Biochemist: The target is a hemerythrin-like domain-containing protein from Actinomycetes: MTTLAQALQQEHVDIDAGIDGEGTMLDAIAALRRHIYLEEELLFPPLREAGMLGPVMVMLLEHGQMWHLMDELEPILREDPADPRIGSLRRDLVAQIEAHNPKEEMILYPQADTALDEESSSELRDFLEAGSMPDGWVCDRA

The starting nanobody, numbered sequentially rather than by an antibody scheme, is: DVQLQESGGGLVQAGGSLRLSCAASGSIDDFFYTGWWRQAPGKEREFVARIVDDDNTELADSVKGRFTISIDSAENTLALQMNRLKPEDTAVYYCFAMDTDLYWGQGTQVTVSS

Structure prediction before any mutation:
């Protein structure tokens, strides 16, 4: 049986692969925004209640930095996927993800399976499987 | 550049005790998260104990009642007191800490004999 921690980490793996793949970056950006939504609205509130205040604060700030990079990348990719600015922006986003994800995976995600009650766990699992980010949602520190 | 250094590992008989210490080159009080993880041969690294924001502690179910985690600000160390040790506690124990970056110690071997 897959734990919440394993399911959340698998989304990181899938997003990272899409960021690196030719022609998959727009879909990966959409998946990353959705993943940030899931974390900020469904995962972080119960983690904060469980006493993970400092770690959650760091993740929120980093989400804002990543959100800014995605906001720059997305229109460039839509207009011209061969635009020379894409390479450096991709590298910046990858560097941010590489610094960010291990903190979630080592520190926050292991707490998900104990900190969320049954109702919150079910809501998170349902979202992982088929949830969508609401149109127009923006992360907390963007 | 923060460095973490573990000490206190060794060989002990089942039922015995060990105290691990983790010394930080900077102030241990500056971390949002400090903790201990362990890795037995052929297994993945697993959570043992942690302190968040200096006052929220948690221990893995397998060590509750036997292990205690604490920060000694005067010594600038994170400690893990391990009592009533079992052979299944045999592992390399890693100190782990986070501010905006992650830091791992090199690990210290704990071996519990039958």
């Amino acid at each position: 049986m897959t734990t919440l921690a394993q399911a959340l980490q698998q989304e990181h793996v899938d997003i990272d692969a899409g960021i690196d793949g030719e022609g998959t970056m727009l879909d990966a950006i959409a998946a990353l925004r959705r993943h940030i939504y899931l974390e900020e609205e469904l995962l972080f509130p119960p983690l904060r209640e469980a006493g993970m205040l400092g770690p959650v604060m760091v993740m929120l700030l980093e989400h804002g930095q990543m959100w800014h990079l995605m906001d720059e990348l997305e229109p460039i990719l839509r207009e011209d996927p061969a635009d020379p600015r894409i390479g450096s922006l991709r590298r910046d986003l990858v560097a941010q993800i590489e610094a960010h994800n291990p903190k979630e995976e080592m520190i926050l995600y292991p707490q998900a399976d104990t900190a969320l009650d049954e109702e919150s766990s079910s809501e998170l699992r349902d979202f992982l499987e088929a949830g969508s980010m609401p149109d127009g949602w923006v992360c907390d520190r963007a | 550049d923060v460095q973490l250094q573990e000490s206190g590992g060794g060989l002990v008989q089942a039922g015995g005790s060990l105290r691990l210490s983790c010394a930080a080159s900077g102030s241990i009080d500056d971390f949002f998260y400090t903790g201990w993880w362990r890795q037995a041969p052929g297994k993945e690294r697993e959570f043992v104990a942690r302190i968040v924001d200096d006052d929220n502690t948690e221990l893995a179910d397998s060590v509750k009642g036997r292990f205690t985690i604490s920060i000694d600000s005067a010594e600038n160390t994170l400690a893990l007191q391990m009592n009533r040790l079992k052979p299944e506690d045999t592992a390399v124990y890693y100190c782990f800490a986070m501010d905006t970056d992650l830091y791992w110690g090199q690990g210290t071997q704990v071996t519990v004999s039958s």

How does it sit?

Structural biologist: Every structure and binding effect here is computed, not measured. The nanobody covers a mostly helical, largely nonpolar surface. Its Phe32, Val52 and Asp53 meet the target stretch from Met52 to Val58. Its Tyr33, Trp37, Phe96, Thr100, Leu102 and Trp104 meet the stretch from Pro102 to Ile107, and its Met98 bridges the two.

Biochemist: In CDR2, Val52 rests against the target's Met52 and Pro55. What does Val52Ser do?

Structural biologist: The modelled interaction gets weaker. Serine makes no lasting contact, and the binder's Asp53 loses its hydrogen bond to the target's Gly54 backbone. A small polar group probably leaves this greasy patch poorly covered.

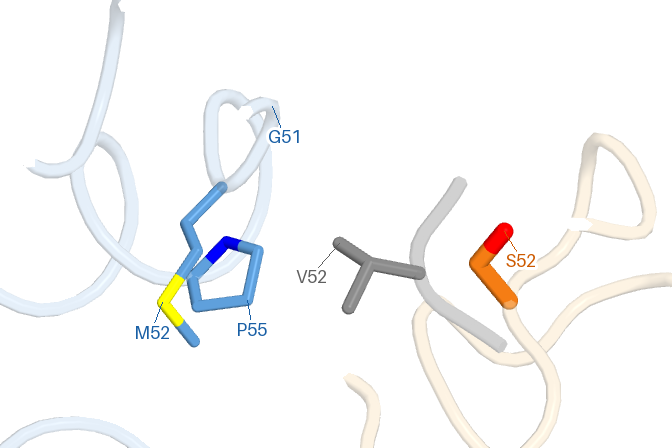
Val52Ser beside target Gly51, Met52 and Pro55, with the old side chain gray, the new one orange and target residues blue. Only one of the repeated predictions is pictured each time, with dashes for its possible hydrogen bonds; the text counts only contacts that most of the models share.

Biochemist: Take Asn56Ser, Glu58Arg and Met98Leu together. Asn56 grazes target Ala50 and Gly51, Glu58 grazes target Gln111, and Met98, in CDR3, lies against target Pro55, Val58, Lys103 and Ile107.

Structural biologist: That candidate scores far below the start and has no reliable placement. Branched leucine might fit worse than flexible methionine, but the three mutations can't be separated.

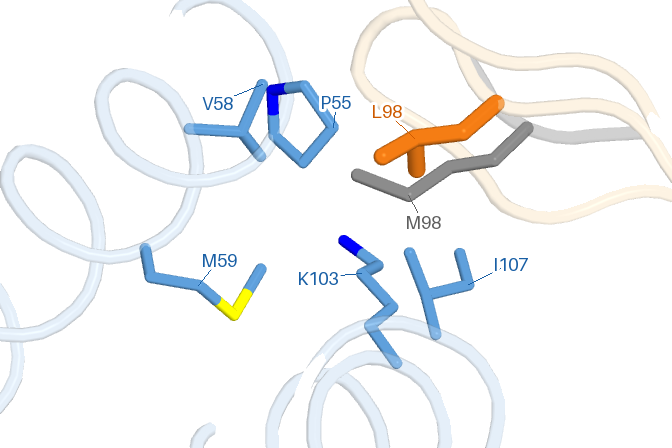
Met98Leu among target Pro55, Val58, Lys103 and Ile107.

Biochemist: What about Asp54Asn, Glu58Gln and Thr100Tyr? Asp54 has no stable partner, Glu58 only brushes target Gln111, and Thr100 makes a backbone hydrogen bond with target Lys103.

Structural biologist: The calculation favors this set, which becomes the working design. Tyr100 keeps the backbone bond and reaches the target's Met57 and Val58. Gln58 hydrogen-bonds to target Gln111, while Asn54 stays free. Added packing, the new bond and two fewer negative charges near an acidic protein could all contribute.

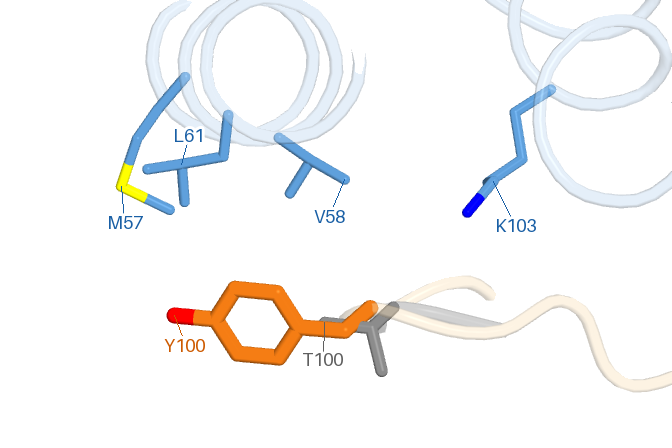
Thr100Tyr with target Met57, Val58, Leu61 and Lys103.

Biochemist: Val52 still covers target Met52 and Pro55. How does Val52Asn fare?

Structural biologist: The modelled interaction gets much weaker. Asparagine merely skims target Gly51, and the binder's Asp53 and Asn56 lose hydrogen bonds to the backbone of target Gly54 and Ala50. In this setting, valine seems to steady the loop.

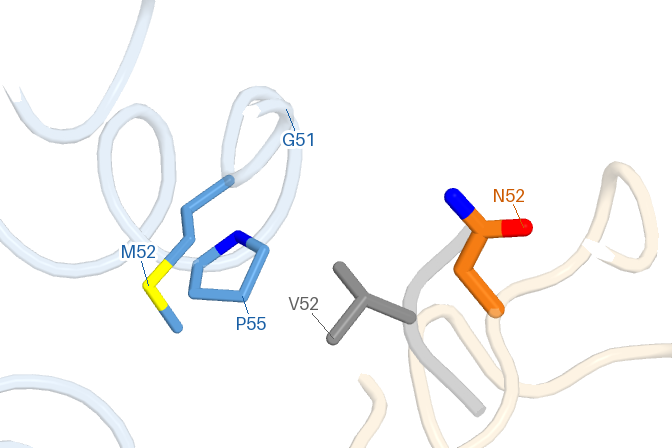
Val52Asn near target Gly51, Met52 and Pro55.

Biochemist: Suppose Val52Asn comes with Arg50Met and Asn56Ser. Besides valine's packing, that involves Arg50's hydrogen bond to target Gln111 and Asn56's to the target's Ala50 backbone.

Structural biologist: This scores far below the working design. Met50 settles against target Ile107 and Gln111, and the framework gains contacts, but Asn52 hardly engages and Ser56 is unattached. The binder's Phe32 and Tyr33 also let go of target Met57 and Ile107, so the losses apparently outweigh the gains.

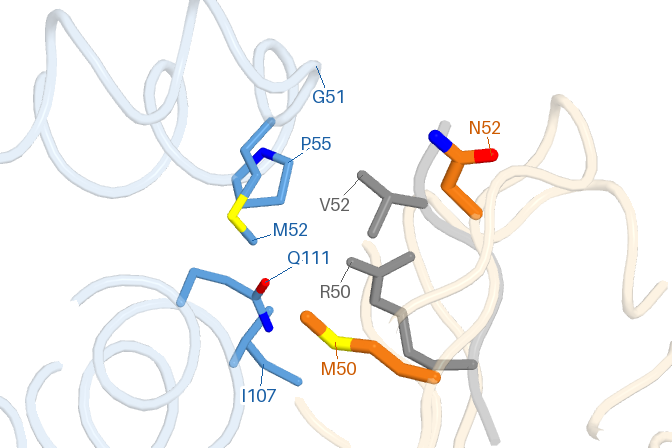
Arg50Met and Val52Asn with target Met52, Pro55, Ile107 and Gln111.

Biochemist: And Val52Asn and Asn56Ser with Ile28Val? Ile28, in CDR1, has no regular contact with the target.

Structural biologist: The calculation disfavors it. Asn52 touches target Gly51 and bonds to its backbone, while Val28 and Ser56 hold nothing. Some contacts appear elsewhere, but probably don't replace valine's packing on target Met52 and Pro55.

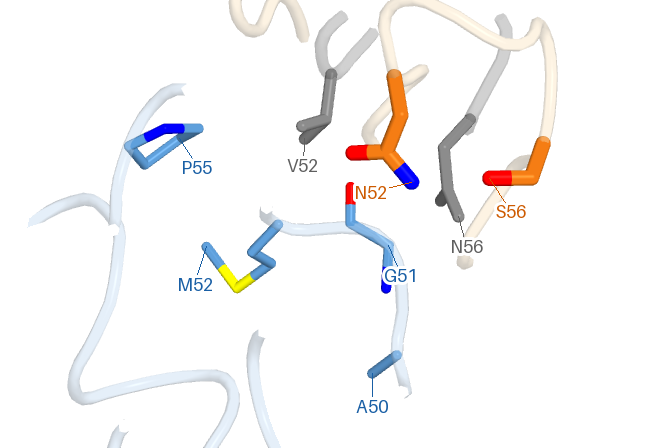
Val52Asn and Asn56Ser near target Ala50, Gly51, Met52 and Pro55.

Biochemist: Tyr33, in CDR1, leans on target Ile107. What if Tyr33Val joins Arg50Met and Asn56Ser, at the positions bonded to target Gln111 and Ala50?

Structural biologist: The modelled interaction gets stronger, and all three enter the working design. Val33 touches target Pro55 and Ile107, Met50 spans target Met52, Ile107 and Gln111, and Ser56 retains the bond to Ala50. In the framework, Trp37 bonds to the target's Met106 backbone and Phe47 meets target Pro110. The binder's Gln58 trades its hydrogen bond for packing. Smaller, nonpolar side chains plausibly let the surfaces settle together.

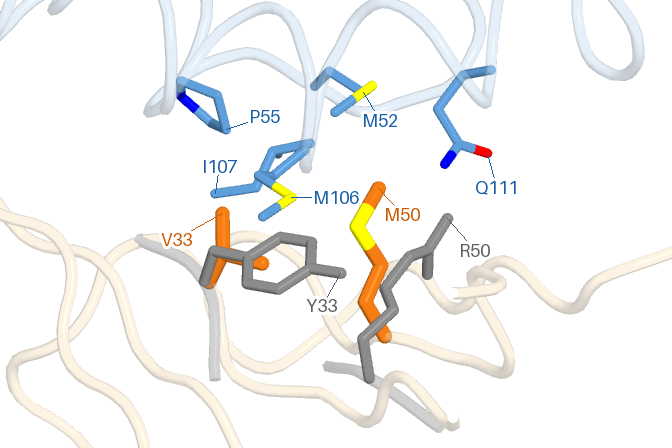
Arg50Met and Tyr33Val with target Met52, Pro55, Ile107 and Gln111.

Biochemist: Consider Phe32Leu, Ser56Ala and Phe96Tyr. Phe32 covers target Gly54, Met57 and Val58, Ser56 bonds to target Ala50, and Phe96 contacts target Ile107.

Structural biologist: It scores about level, so the working design stays. Leu32 keeps only Gly54, Ala56 loses the hydrogen bond, and Tyr96 still meets Ile107. The contacts don't explain why those losses cost so little.

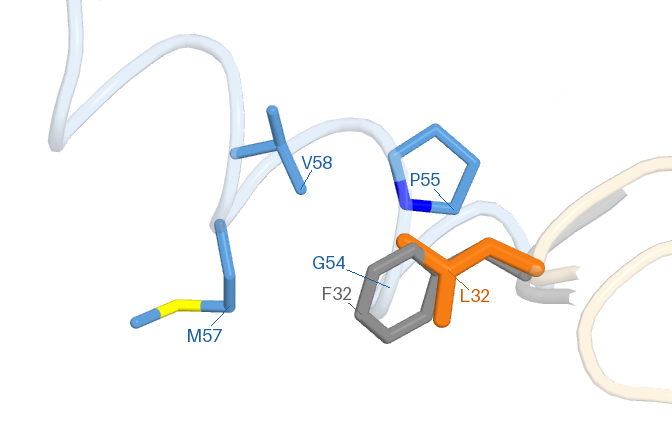
Phe32Leu beside target Gly54, Pro55, Met57 and Val58.

Biochemist: Tyr100 now lies on target Val58 and has its backbone bond with target Lys103. What happens with Tyr100Glu?

Structural biologist: The modelled interaction weakens. The backbone bond survives, but the packing goes. A charged carboxylate is probably a poor substitute for a ring against valine.

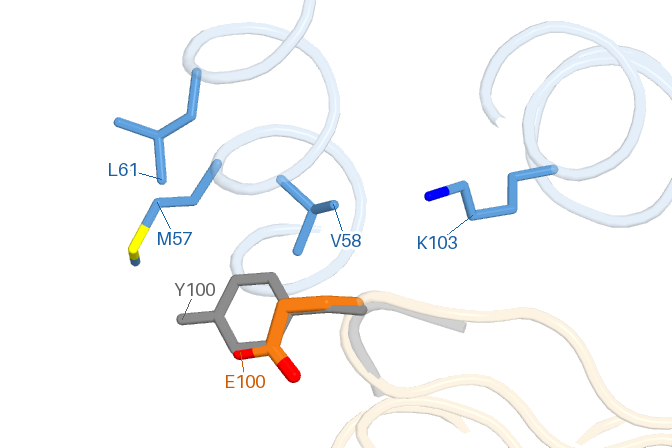
Tyr100Glu with target Met57, Val58, Leu61 and Lys103.

Biochemist: How about Phe32Tyr, Asp101Ala and Leu102His? Phe32 sits on target Gly54, Met57 and Val58, Asp101 brushes target Lys103, and Leu102 nestles against target Pro102, Lys103 and Met106.

Structural biologist: They are strongly disfavored by the calculation, and the nanobody docks differently. Tyr32 moves to target Lys103, His102 moves to target Gly51, Met52 and Pro55, and Ala101 is free. Adding polarity at two nonpolar contacts may undermine the earlier arrangement.

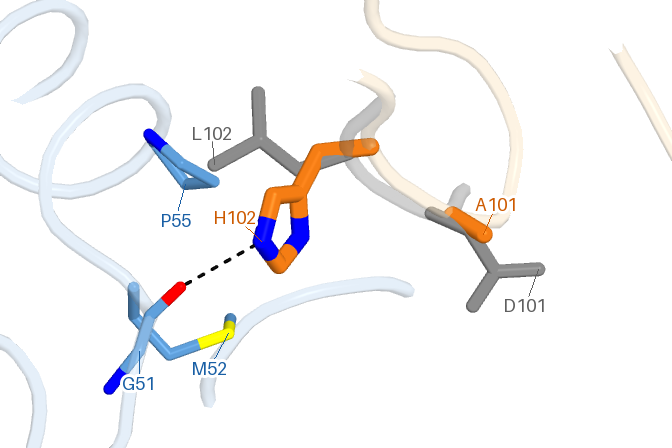
Leu102His and Asp101Ala near target Gly51, Met52 and Pro55, with the old binder laid onto the new pose.

Biochemist: Then Val33Trp, Met98Phe and Leu102Met? Val33 touches target Pro55 and Ile107, Met98 shares those and adds target Val58 and Lys103, and Leu102 has the partners just described.

Structural biologist: This falls far below the working design, with no trustworthy pose. All three stay hydrophobic, so shape is the likelier problem. Two bulky rings may crowd the center, though no single mutation can be blamed.

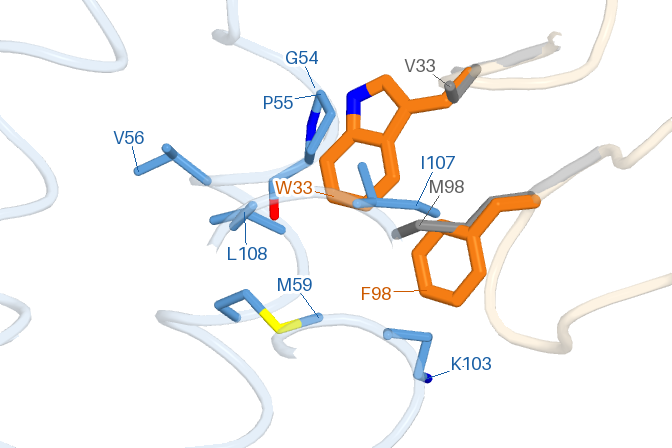
Val33Trp and Met98Phe among target Pro55, Met59, Lys103 and Ile107, with the variant laid onto the earlier pose.

Biochemist: In the present working design, Val52 still contacts target Met52 and Pro55. What does Val52Asn do here?

Structural biologist: The modelled interaction gets stronger, so Asn52 is carried forward. It stays against target Met52, which the binder's Gln58 now touches too. The binder's Asn54 and Ser56 both bond to the target's Gly51 backbone, although Asp53 loses its bond to target Gly54. This sequence differs from the strongly disfavored Arg50Met, Val52Asn and Asn56Ser candidate only by Tyr33Val. The smaller residue there seems to let CDR2 adopt an arrangement that suits asparagine.

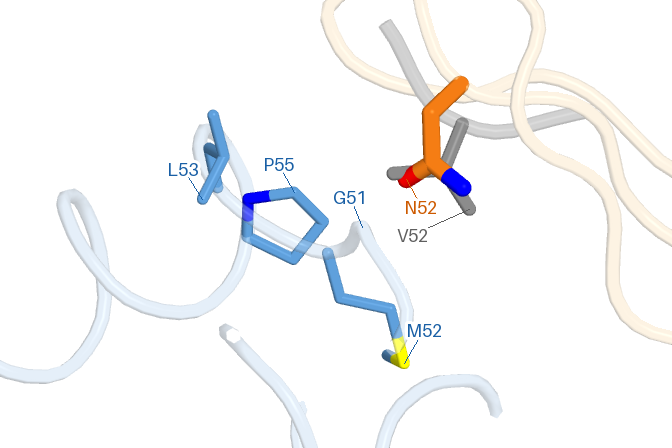
Val52Asn with target Gly51, Met52, Leu53 and Pro55.

Biochemist: The binder's Gln58 now bonds to the target's Ala50 backbone and lies against its Met52 and Gln111. What about Gln58Glu?

Structural biologist: The candidate scores far lower, and no dependable pose emerges. Glutamine can donate a hydrogen bond to a backbone carbonyl, whereas charged glutamate cannot. The starting design accommodated glutamate, but probably because it was then barely engaged.

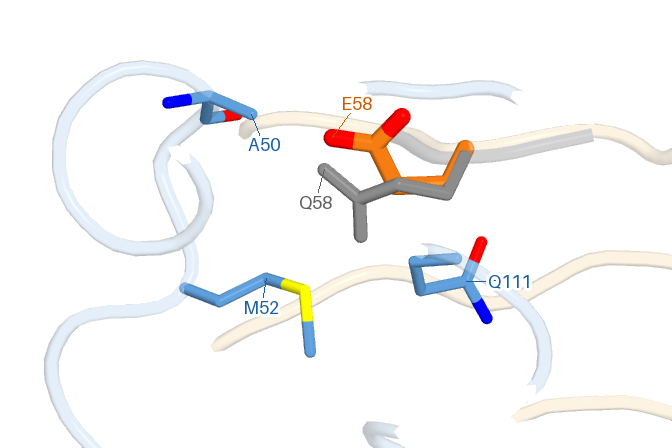
Gln58Glu near target Ala50, Met52 and Gln111, with the variant laid onto the earlier pose.

Biochemist: Asp101, in CDR3, only skims target Lys103. Does Asp101Tyr matter?

Structural biologist: The modelled interaction is essentially unchanged, and Asp101 stays. Tyrosine finds no steady partner, suggesting that this side chain lies outside the interface proper.

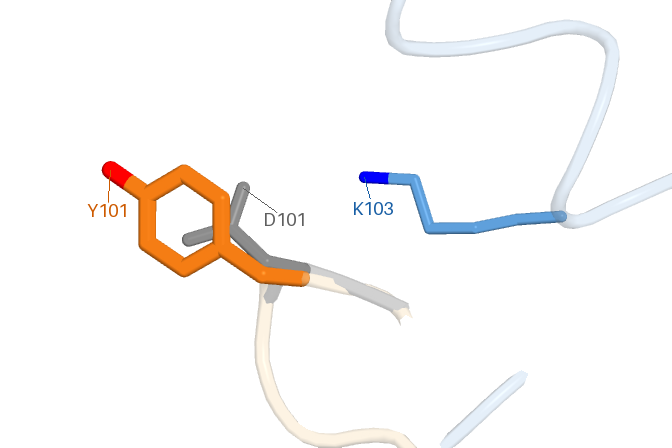
Asp101Tyr beside target Lys103.

Biochemist: Take Asn52Tyr, Tyr100Leu and Leu102Thr. Asn52 touches target Met52, Tyr100 engages target Val58 and Lys103, and Leu102 covers target Pro102, Lys103 and Met106.

Structural biologist: The calculation strongly disfavors the combination and can't place it with confidence. Extra bulk in CDR2 or reduced packing in CDR3 could be responsible.

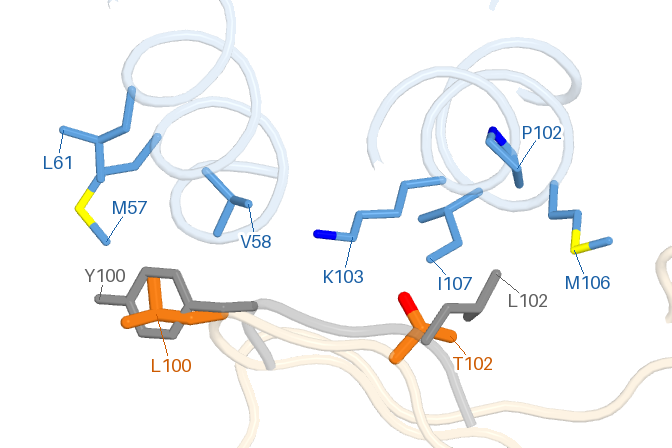
Tyr100Leu and Leu102Thr with target Val58, Pro102, Lys103 and Met106.

Biochemist: Which design comes out best overall?

Structural biologist: The one carrying Tyr33Val, Arg50Met, Val52Asn, Asp54Asn, Asn56Ser, Glu58Gln and Thr100Tyr. It scores far above the start, with a confidently predicted interface: DVQLQESGGGLVQAGGSLRLSCAASGSIDDFFVTGWWRQAPGKEREFVAMINDNDSTQLADSVKGRFTISIDSAENTLALQMNRLKPEDTAVYYCFAMDYDLYWGQGTQVTVSS

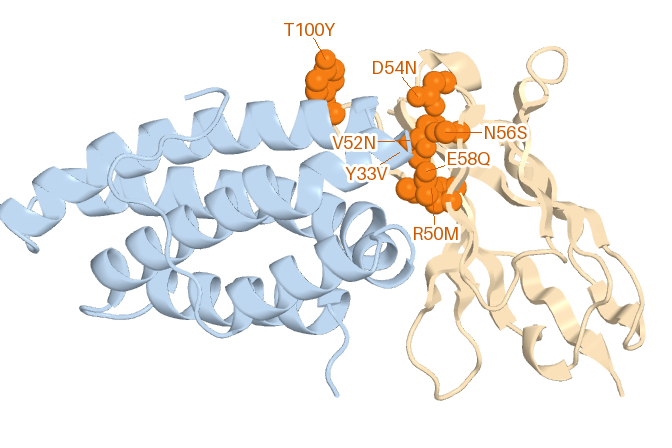
The final complex, with the target pale blue, the binder pale orange and side chains that differ from the start as orange spheres.

Biochemist: So what does this target want from a binder?

Structural biologist: The predictions favor a close-fitting nonpolar center. The binder's Val33, Met50, Phe96, Met98 and Leu102 cover target Pro55, Ile107 and their neighbors, while framework Trp37, Phe47 and Trp104 meet target Met106 and Pro110. An aromatic ring at binder position 100 suits target Val58. At the edge, they favor neutral polar groups, with Asn54, Ser56 and Gln58 bonding to the backbone of target Ala50 and Gly51. Binder position 52 depends on context: valine does better alongside Tyr33, and asparagine once Val33, Met50 and Ser56 are present.

In this arrangement, the predictions argue against glutamate at binder positions 58 and 100. Bulky rings at 33 and 98 and polar residues at 102 also look risky, though they appear only in combinations. Position 101 seems tolerant.